# Designing a minibinder against D-alanyl-D-alanine dipeptidase

This site on an Actinomycetes D-alanyl-D-alanine dipeptidase mixes opposite charges with nonpolar surface. Arginines project from helices and loops, while neighbouring aspartates share a loop with alanines and a leucine. A binder has to accommodate both charges and cover the nonpolar groups without stranding polar atoms away from water.

Target sequence: MTEIILMSDPRVAAIELRECGEPLVDARADGPALLVDDRRAAADPRFAHLRAGVLERLLDAASRLPDGVRLALVEGYRPPELQRRSFDTYRERLRAEGRHRSEEELHEATSRYVAPPTVAPHPSGAAADLTLIGVDGQDLDMGTAVGATPEESDDACCTAALSITPRARENRRLMGDVLRAAGMVNYPTAWWHWSYGDQYWALATGAPYALYGPREP

Starting 93-residue minibinder: SEERDRESQRAYLLFRIKQSKSLIERAEENGLADDEELKESMEELEDAIEEFEDLLENDGDLEEVEEGNRKLHKIKRKFKKILFKLEKEKAEQ

Modelled complex:
């Protein structure tokens, strides 16, 4: 992809959905290959759930990492209502700052950090927020915390940001290499966000339709 | 790969340039472009954008691109601070 495409782009919403029916599965039920970080557990008890095919791809990616580096899931499934509240909350924070001229600009700016409910892949079990963990059990330096906003990080949350250290860039590259090899795509304004089978993934890869639609609790 | 990394960095930097141009358009649309302090900062930002676009078009090396990005970032932050201050003052009138 030669330019950054946001979730708000009409081409994302235009991708046809052909729901395949794969179940949501709990990533915590697997062995030690994929770590699950529980920092988001309080938001919803299913935060570590993913479509079966997505989990399988994360396990493949984890298997490709060098010794001493572990892939960690921070958040998978997010109920549609929680996604809507998160989108609305962030949009209203941006509106209160008074830095956007129109509802369209506000929608686009919000979508850099929280995907619009109509296309968001977390409610589909298609997206995973991920990081790397080192031998000491600490997060590797990824340049920002998972979930850093564009405002807080001065856009260092963007995957290709140059304002982060060379070590952080290399760690992002390492994670991205294994995830791409497993068929996942990155949302370029959020280094932690990876997905498979959603509308954004289909647009980014040229797939004819999305596989995963929203799932209710 | 190194080629994929360069392509991703280019897309990110073009995205940053687009955001910077949008701030200039905003200042013009809000009637603030003639403010003495903002105009000086806007000229700096316009020059930085043009210089950085030239660097990207001419395949500048990574070190040049990193320095160009830092320069653009610093100038953009200065511009934003002045612009948002002026917008707040206008809204309070």
């Amino acid at each position: 992809m030669t330019e950054i495409i946001l979730m708000s782009d009409p081409r994302v919403a235009a991708i046809e959905l052909r729901e395949c029916g794969e179940p949501l599965v709990d990533a915590r039920a697997d062995g030690p290959a994929l770590l699950v970080d529980d920092r988001r557990a309080a938001a919803d008890p299913r935060f570590a759930h993913l479509r079966a095919g997505v989990l399988e791809r994360l396990l493949d990616a984890a298997s490709r990492l060098p010794d001493g580096v572990r892939l960690a899931l921070v958040e998978g499934y997010r109920p549609p209502e929680l996604q809507r509240r998160s989108f609305d909350t962030y949009r209203e924070r941006l509106r209160a700052e008074g830095r956007h001229r129109s509802e369209e600009e506000l929608h686009e700016a919000t979508s850099r950090y929280v995907a619009p409910p109509t296309v968001a892949p977390h409610p589909s079990g298609a997206a995973a927020d991920l990081t790397l963990i080192g031998v000491d059990g600490q997060d590797l330096d990824m340049g920002t915390a998972v979930g850093a906003t564009p405002e807080e990080s001065d856009d260092a949350c963007c995957t290709a940001a140059l304002s982060i250290t060379p070590r952080a860039r290399e760690n992002r590259r390492l994670m991205g290499d294994v995830l791409r090899a497993a068929g996942m795509v990155n949302y370029p304004t959020a280094w932690w966000h990876w997905s498979y089978g959603d509308q954004y993934w289909a647009l980014a890869t040229g797939a004819p339709y999305a596989l995963y639609g929203p799932r209710e609790p | 790969s190194e080629e994929r990394d360069r392509e991703s960095q280019r897309a990110y930097l073009l995205f940053r340039i687009k955001q910077s141009k949008s701030l200039i358009e905003r200042a013009e649309e809000n009637g603030l472009a003639d403010d003495e302090e903002l105009k000086e900062s806007m000229e700096e930002l316009e020059d930085a954008i043009e210089e950085f676009e030239d660097l990207l078009e001419n395949d500048g090396d990574l070190e040049e691109v990193e320095e160009g990005n830092r320069k653009l970032h610093k100038i953009k932050r200065k511009f934003k601070k002045i612009l948002f201050k002026l917008e707040k003052e206008k809204a309070e009138q």

All structures and binding outcomes here are computed predictions, not measurements. The binder meets the target through helices 1 and 3. Each mutant is built on and compared with the reference, the best design up to that point.

## Y12H

The binder's Tyr12, on helix 1, lies against the target's Cys158, Ala160 and Ala161. The mutant underperforms in silico, and no reliable complex is predicted. Histidine is smaller and more polar, so it probably covers this nonpolar stretch of loop less well.

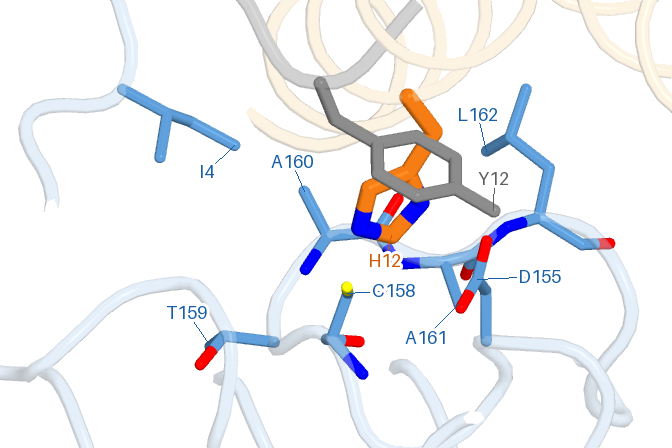
Y12H overlaid on the reference pose near target Cys158, Ala160 and Ala161, with the old side chain gray, the new one orange and target residues blue. Only one of the repeated predictions is pictured each time, with dashes for its possible hydrogen bonds; a bond that most other predictions lack is treated as absent in the text.

## E29D

Glu29, on binder helix 1, forms a salt bridge with target Arg101. Shortening it makes no appreciable difference in silico. Asp29 keeps the bridge, suggesting that the flexible arginine can meet either acid. The reference retains glutamate.

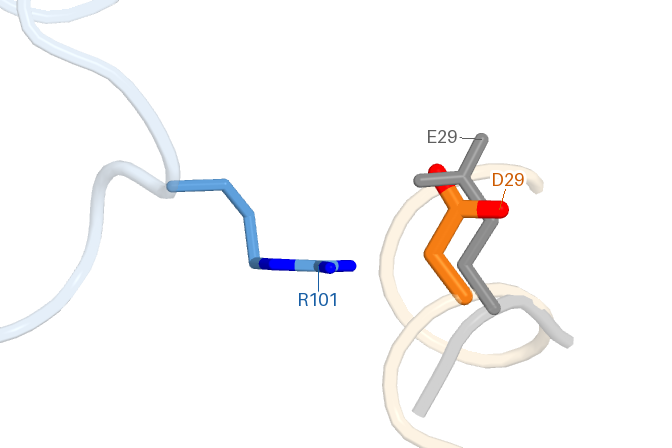
E29D beside target Arg101.

## D5S + F84L

On the binder, Asp5 of helix 1 pairs with target Arg173, and Phe84 of helix 3 rests on target Arg99. Together the mutations underperform in silico, leaving the binding mode uncertain. Serine gives up a complementary charge and leucine a flat ring, and either loss could be responsible.

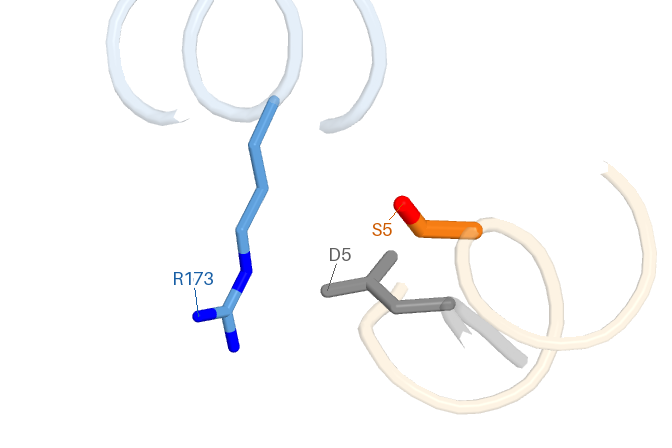
D5S near target Arg173, superimposed on the reference pose.

## F15L

The binder's Phe15, on helix 1, contacts target Ile4, Arg112 and Thr189. With leucine here, the design holds level in silico and is not adopted.

Leu15 keeps only Ile4. Binder Gln19 gains a hydrogen bond to target Asp155, while binder Arg26 and Phe84 stop packing against target Arg101 and Arg99, respectively. A smaller hydrophobic group seems sufficient.

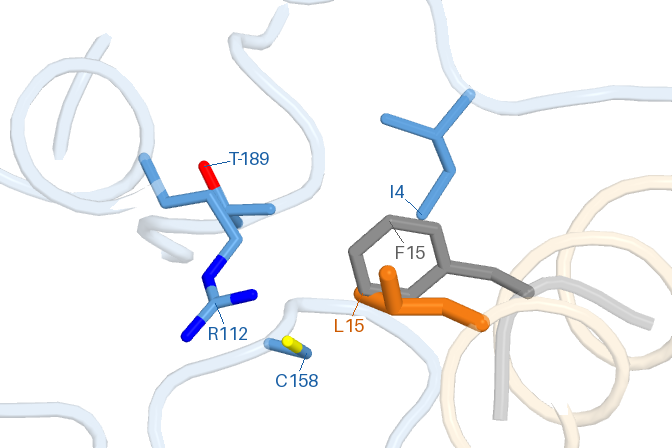
F15L among target Ile4, Arg112, Cys158 and Thr189.

## Q9G + F15Q

Both mutations fall on binder helix 1, where Gln9 leans on target Leu162 and Phe15 meets target Ile4, Arg112 and Thr189. The pair underperforms in silico and yields no dependable pose. Glycine removes a side chain and may loosen the helix, while glutamine brings a polar amide to a nonpolar contact. Their effects cannot be separated.

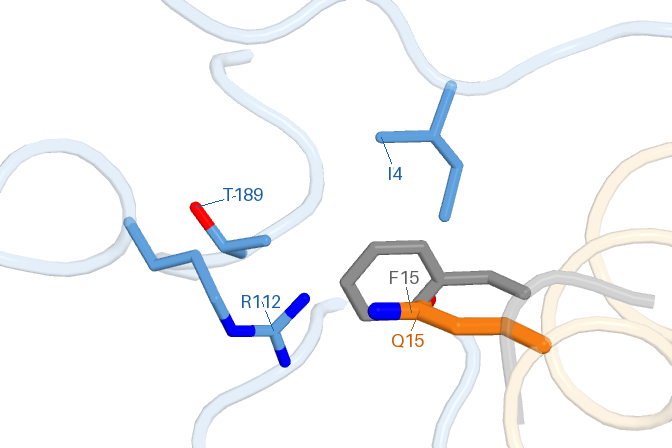
F15Q with target Ile4, Arg112 and Thr189.

## S8E + F84H

Binder Ser8, on helix 1, only grazes target Ala160, while Phe84 lies against target Arg99. This mutant outperforms the reference in silico and replaces it.

Glu8 forms a salt bridge with target Arg180, His84 has no persistent partner, and binder Phe15 adds contact with target Leu6. The new charge pair is a plausible explanation, although neither mutation is tested alone.

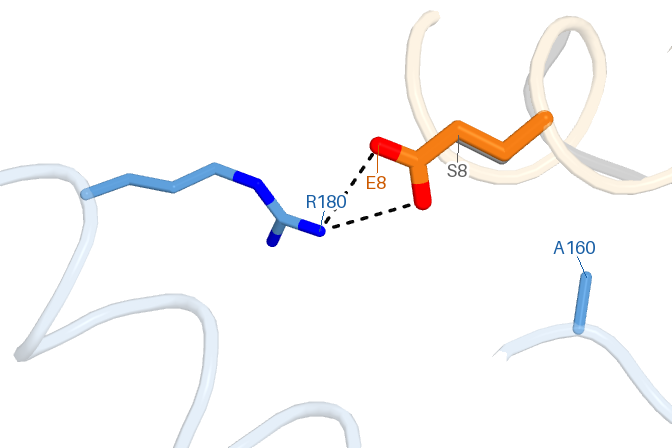
S8E beside target Ala160 and Arg180.

## Q9F + L62I

The binder's Gln9 touches target Leu162, whereas Leu62, on helix 3, makes no regular contact with the target. In silico the combination underperforms by a wide margin, with no trustworthy placement of the binder. A rigid phenyl ring may crowd the target loop, or the beta-branched isoleucine may disturb the binder's own packing.

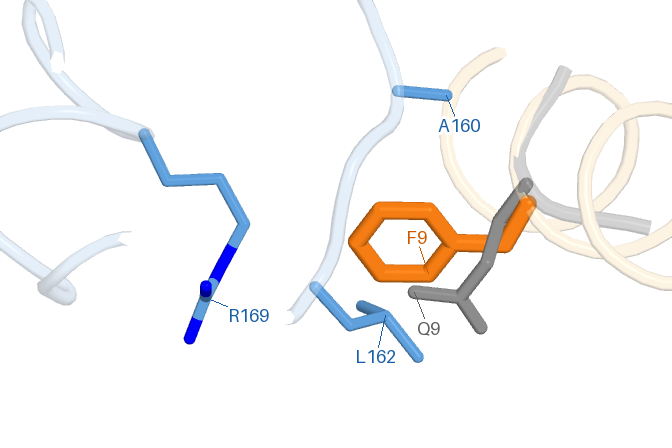
Q9F near target Ala160, Leu162 and Arg169.

## K88D

Lys88, toward the end of binder helix 3, has no lasting target contact. Reversing its charge gives a mutant that strongly outperforms in silico and becomes the reference.

Asp88 forms a salt bridge with target Arg99. Elsewhere on the binder, His84 settles against Arg99, Glu25 pairs with target Arg101, and Asn69 meets target Leu162. Replacing a positive charge with a negative one probably suits this arginine-bearing loop, and the single mutation shows that a position without contacts can still matter.

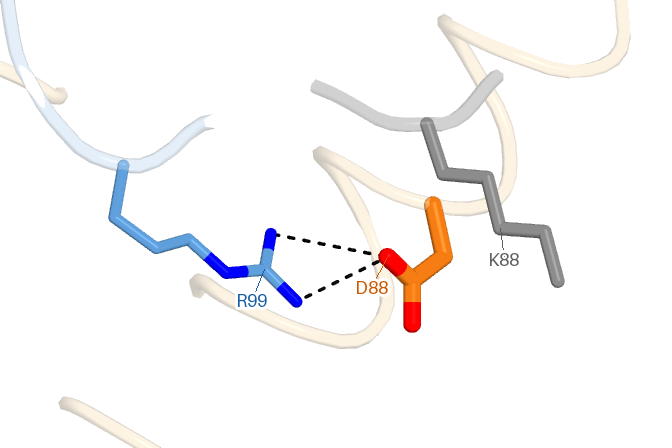
K88D next to target Arg99.

## E87Q

The neighbouring binder residue, Glu87, also forms a salt bridge with target Arg99. Its neutral counterpart underperforms in silico. Gln87 only brushes target Gly98 and Arg99, and binder Arg26 loses its packing against target Arg101. Since glutamine is nearly the same size as glutamate, the missing charge is the likely cause.

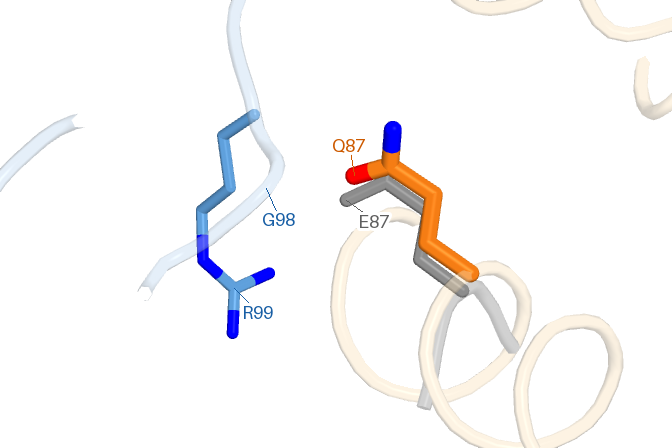
E87Q with target Gly98 and Arg99.

## E87A

Here the same binder glutamate, paired with target Arg99, is trimmed to a methyl group. The mutant underperforms the reference in silico.

Ala87 makes only glancing contact with target Arg99 and His100. Binder Arg26 loses its hydrogen bond and packing with Arg99, lying instead against His100 and near the like-charged Arg101, which also loses its bridge to binder Glu25. Both substitutions suggest that an acid at position 87 helps organize the contacts with this loop, so Glu87 stays.

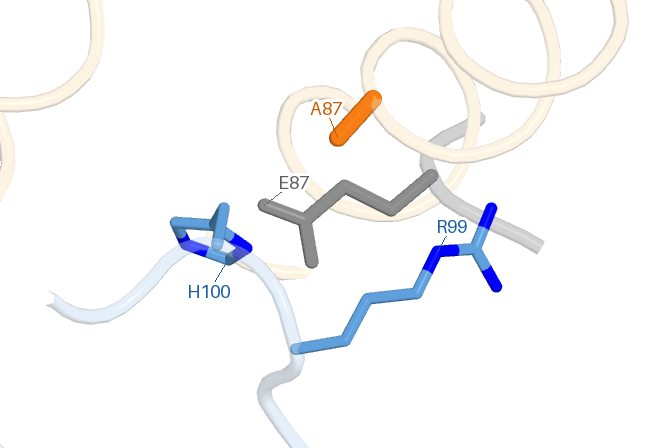
E87A with target Arg99 and His100.

## F15R + R77H

In the current reference, binder Phe15 contacts target Ile4, Leu6, Arg112 and Thr189, while Arg77, on helix 3, has no consistent partner. The mutant underperforms severely in silico, and its pose is unresolved. Arginine at position 15 would place a charge against nonpolar groups and near Arg112, a likely penalty, but R77H may contribute too.

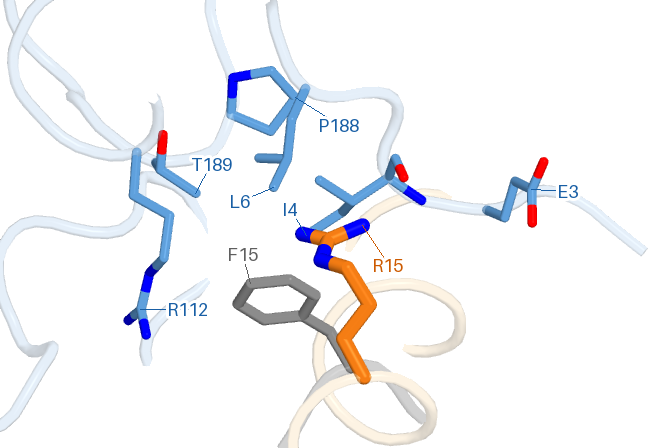
F15R laid onto the reference pose among target Glu3, Ile4, Leu6, Arg112, Pro188 and Thr189.

## R4F + R16Q

On binder helix 1, Arg4 lies against target Arg180 despite their like charges, and Arg16 now scarcely reaches target Asp155. The double mutant far outperforms the reference in silico, and both mutations carry forward.

Phe4 keeps the packing against Arg180 without the repulsion, and Gln16 has no stable target contact. Binder Glu8 trades its Arg180 bridge for packing against target Ala160, Gln9 hydrogen-bonds to the Ala160 backbone, and Lys18 pairs with target Glu3. Binder Leu13 and Phe15 lose target Leu162 and Leu6, respectively. Shedding positive charge may let the helix seat better, but the gain belongs to the pair.

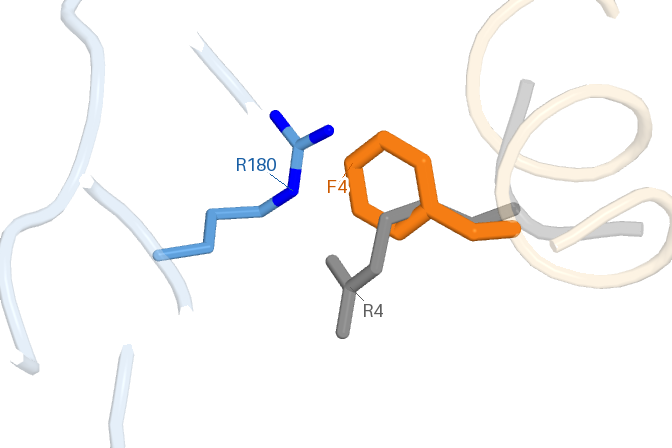
R4F against target Arg180.

## K80L

Lys80, on binder helix 3, forms a salt bridge with target Asp154. The leucine mutant is about even in silico, leaving the reference unchanged.

Leu80 makes no sustained target contact. Binder Phe15 regains target Leu6 and Ser22 hydrogen-bonds to target Arg101, while Gln19 loses its bond to target Asp155. The bridge seems dispensable, perhaps because other binder residues also engage Asp154.

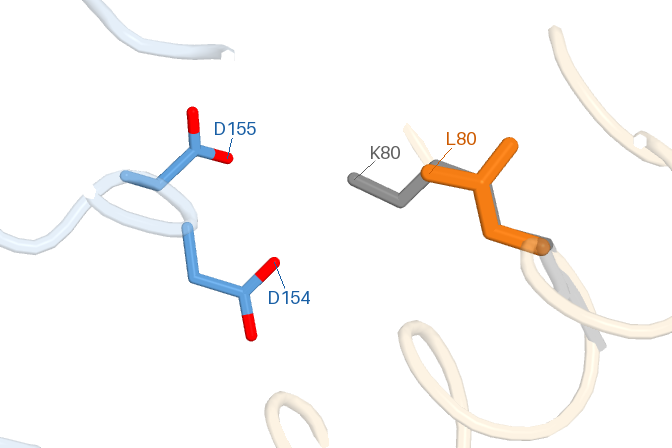
K80L near target Asp154 and Asp155.

## F4R + E7K

Binder Phe4 rests on target Arg180, and Glu7, also on helix 1, lightly touches target Thr2. In silico, this mutant roughly matches the reference, which stays in place.

Arg4 still packs against Arg180, with like charges from both Arg180 and target Arg173 nearby, and Lys7 finds no steady partner. Restoring arginine at so little cost argues against crediting Phe4 alone for the earlier gain. The retained Gln16 may matter, although E7K complicates the comparison.

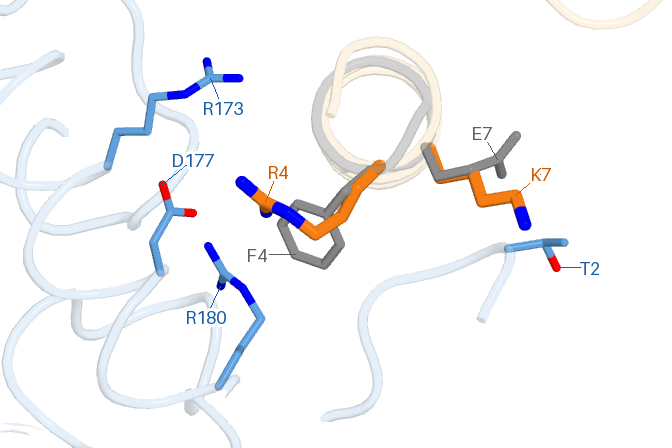
F4R + E7K near target Thr2, Arg173, Asp177 and Arg180.

## F15Y + K80L

The binder's Phe15 now contacts target Ile4 and Thr189, and Lys80 pairs with target Asp154. The result is essentially a tie in silico, and neither mutation is kept.

Tyr15 preserves the packing and adds a hydrogen bond to target Arg112. Leu80 is again disengaged, and binder His73 loses its hydrogen bond to Asp154. Since K80L alone changes little, tyrosine appears tolerated without offering a clear advantage.

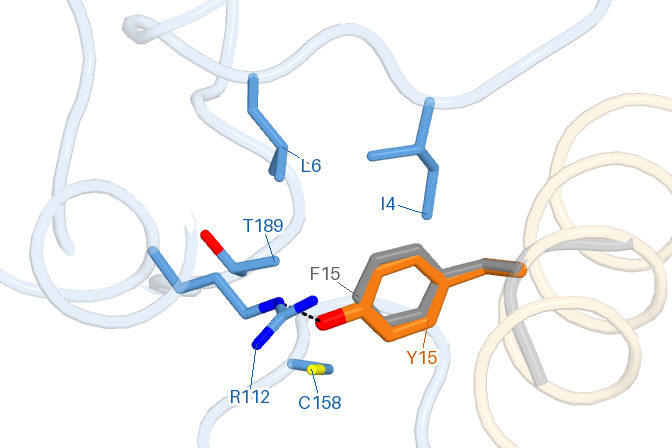
F15Y among target Ile4, Leu6, Arg112, Cys158 and Thr189.

## K18S + E66S

Binder Lys18, on helix 1, pairs with target Glu3, while Glu66, on helix 3, pairs with target Arg169 and lies against Leu162. The serine mutant neither outperforms nor underperforms appreciably in silico, so the reference stands.

Ser18 has no regular contact, and Ser66 just skims Leu162. The contacts do not explain why losing these bridges costs so little, though exposed charge pairs often add little over solvation by water.

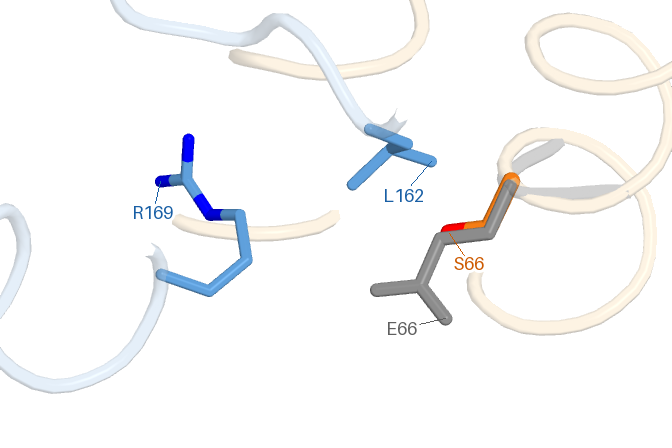
E66S beside target Leu162 and Arg169.

## What this target wants from a binder

The best design is R4F + S8E + R16Q + F84H + K88D. It far outperforms the starting design in silico, and its interface is predicted with confidence.

Final sequence: SEEFDREEQRAYLLFQIKQSKSLIERAEENGLADDEELKESMEELEDAIEEFEDLLENDGDLEEVEEGNRKLHKIKRKFKKILHKLEDEKAEQ

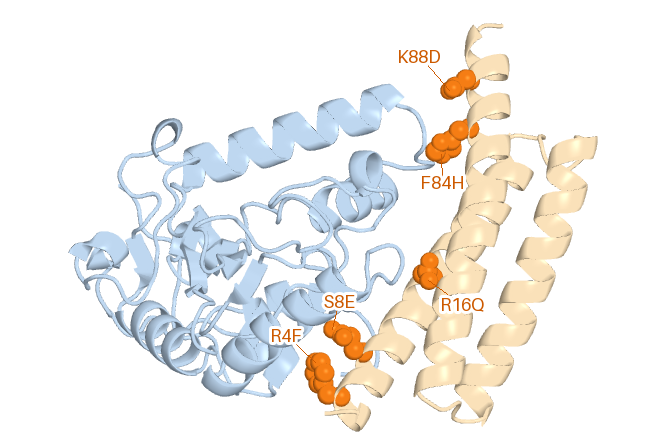
The final complex, with the target pale blue, the binder pale orange and side chains that differ from the start as orange spheres.

The predictions most clearly favor acids at binder positions 87 and 88, facing target Arg99. The binder's Arg26 and His84 also contact that arginine, while Glu25 and Glu29 pair with target Arg101. Either acid serves at position 29.

Along helix 1, they favor Tyr12 over histidine against target Cys158, Ala160 and Ala161, and a side chain with a hydrophobic body at position 15 against target Ile4, whether phenylalanine, leucine or tyrosine. Binder Asp5, facing target Arg173, and Gln9, at the target's Ala160 backbone and Leu162, are worth retaining, though the evidence comes only from double mutants. The same caveat applies to Phe4, Glu8, Gln16 and His84.

Helix 3 meets target Asp154 and Asp155 through His73, Lys76, Arg77 and Lys80, but not every modelled salt bridge is needed: those from binder positions 18, 66 and 80 appear expendable. The predictions argue against removing the charge at 87 or keeping lysine at 88 and, less directly, against glutamine or arginine at 15 and glycine or phenylalanine at 9.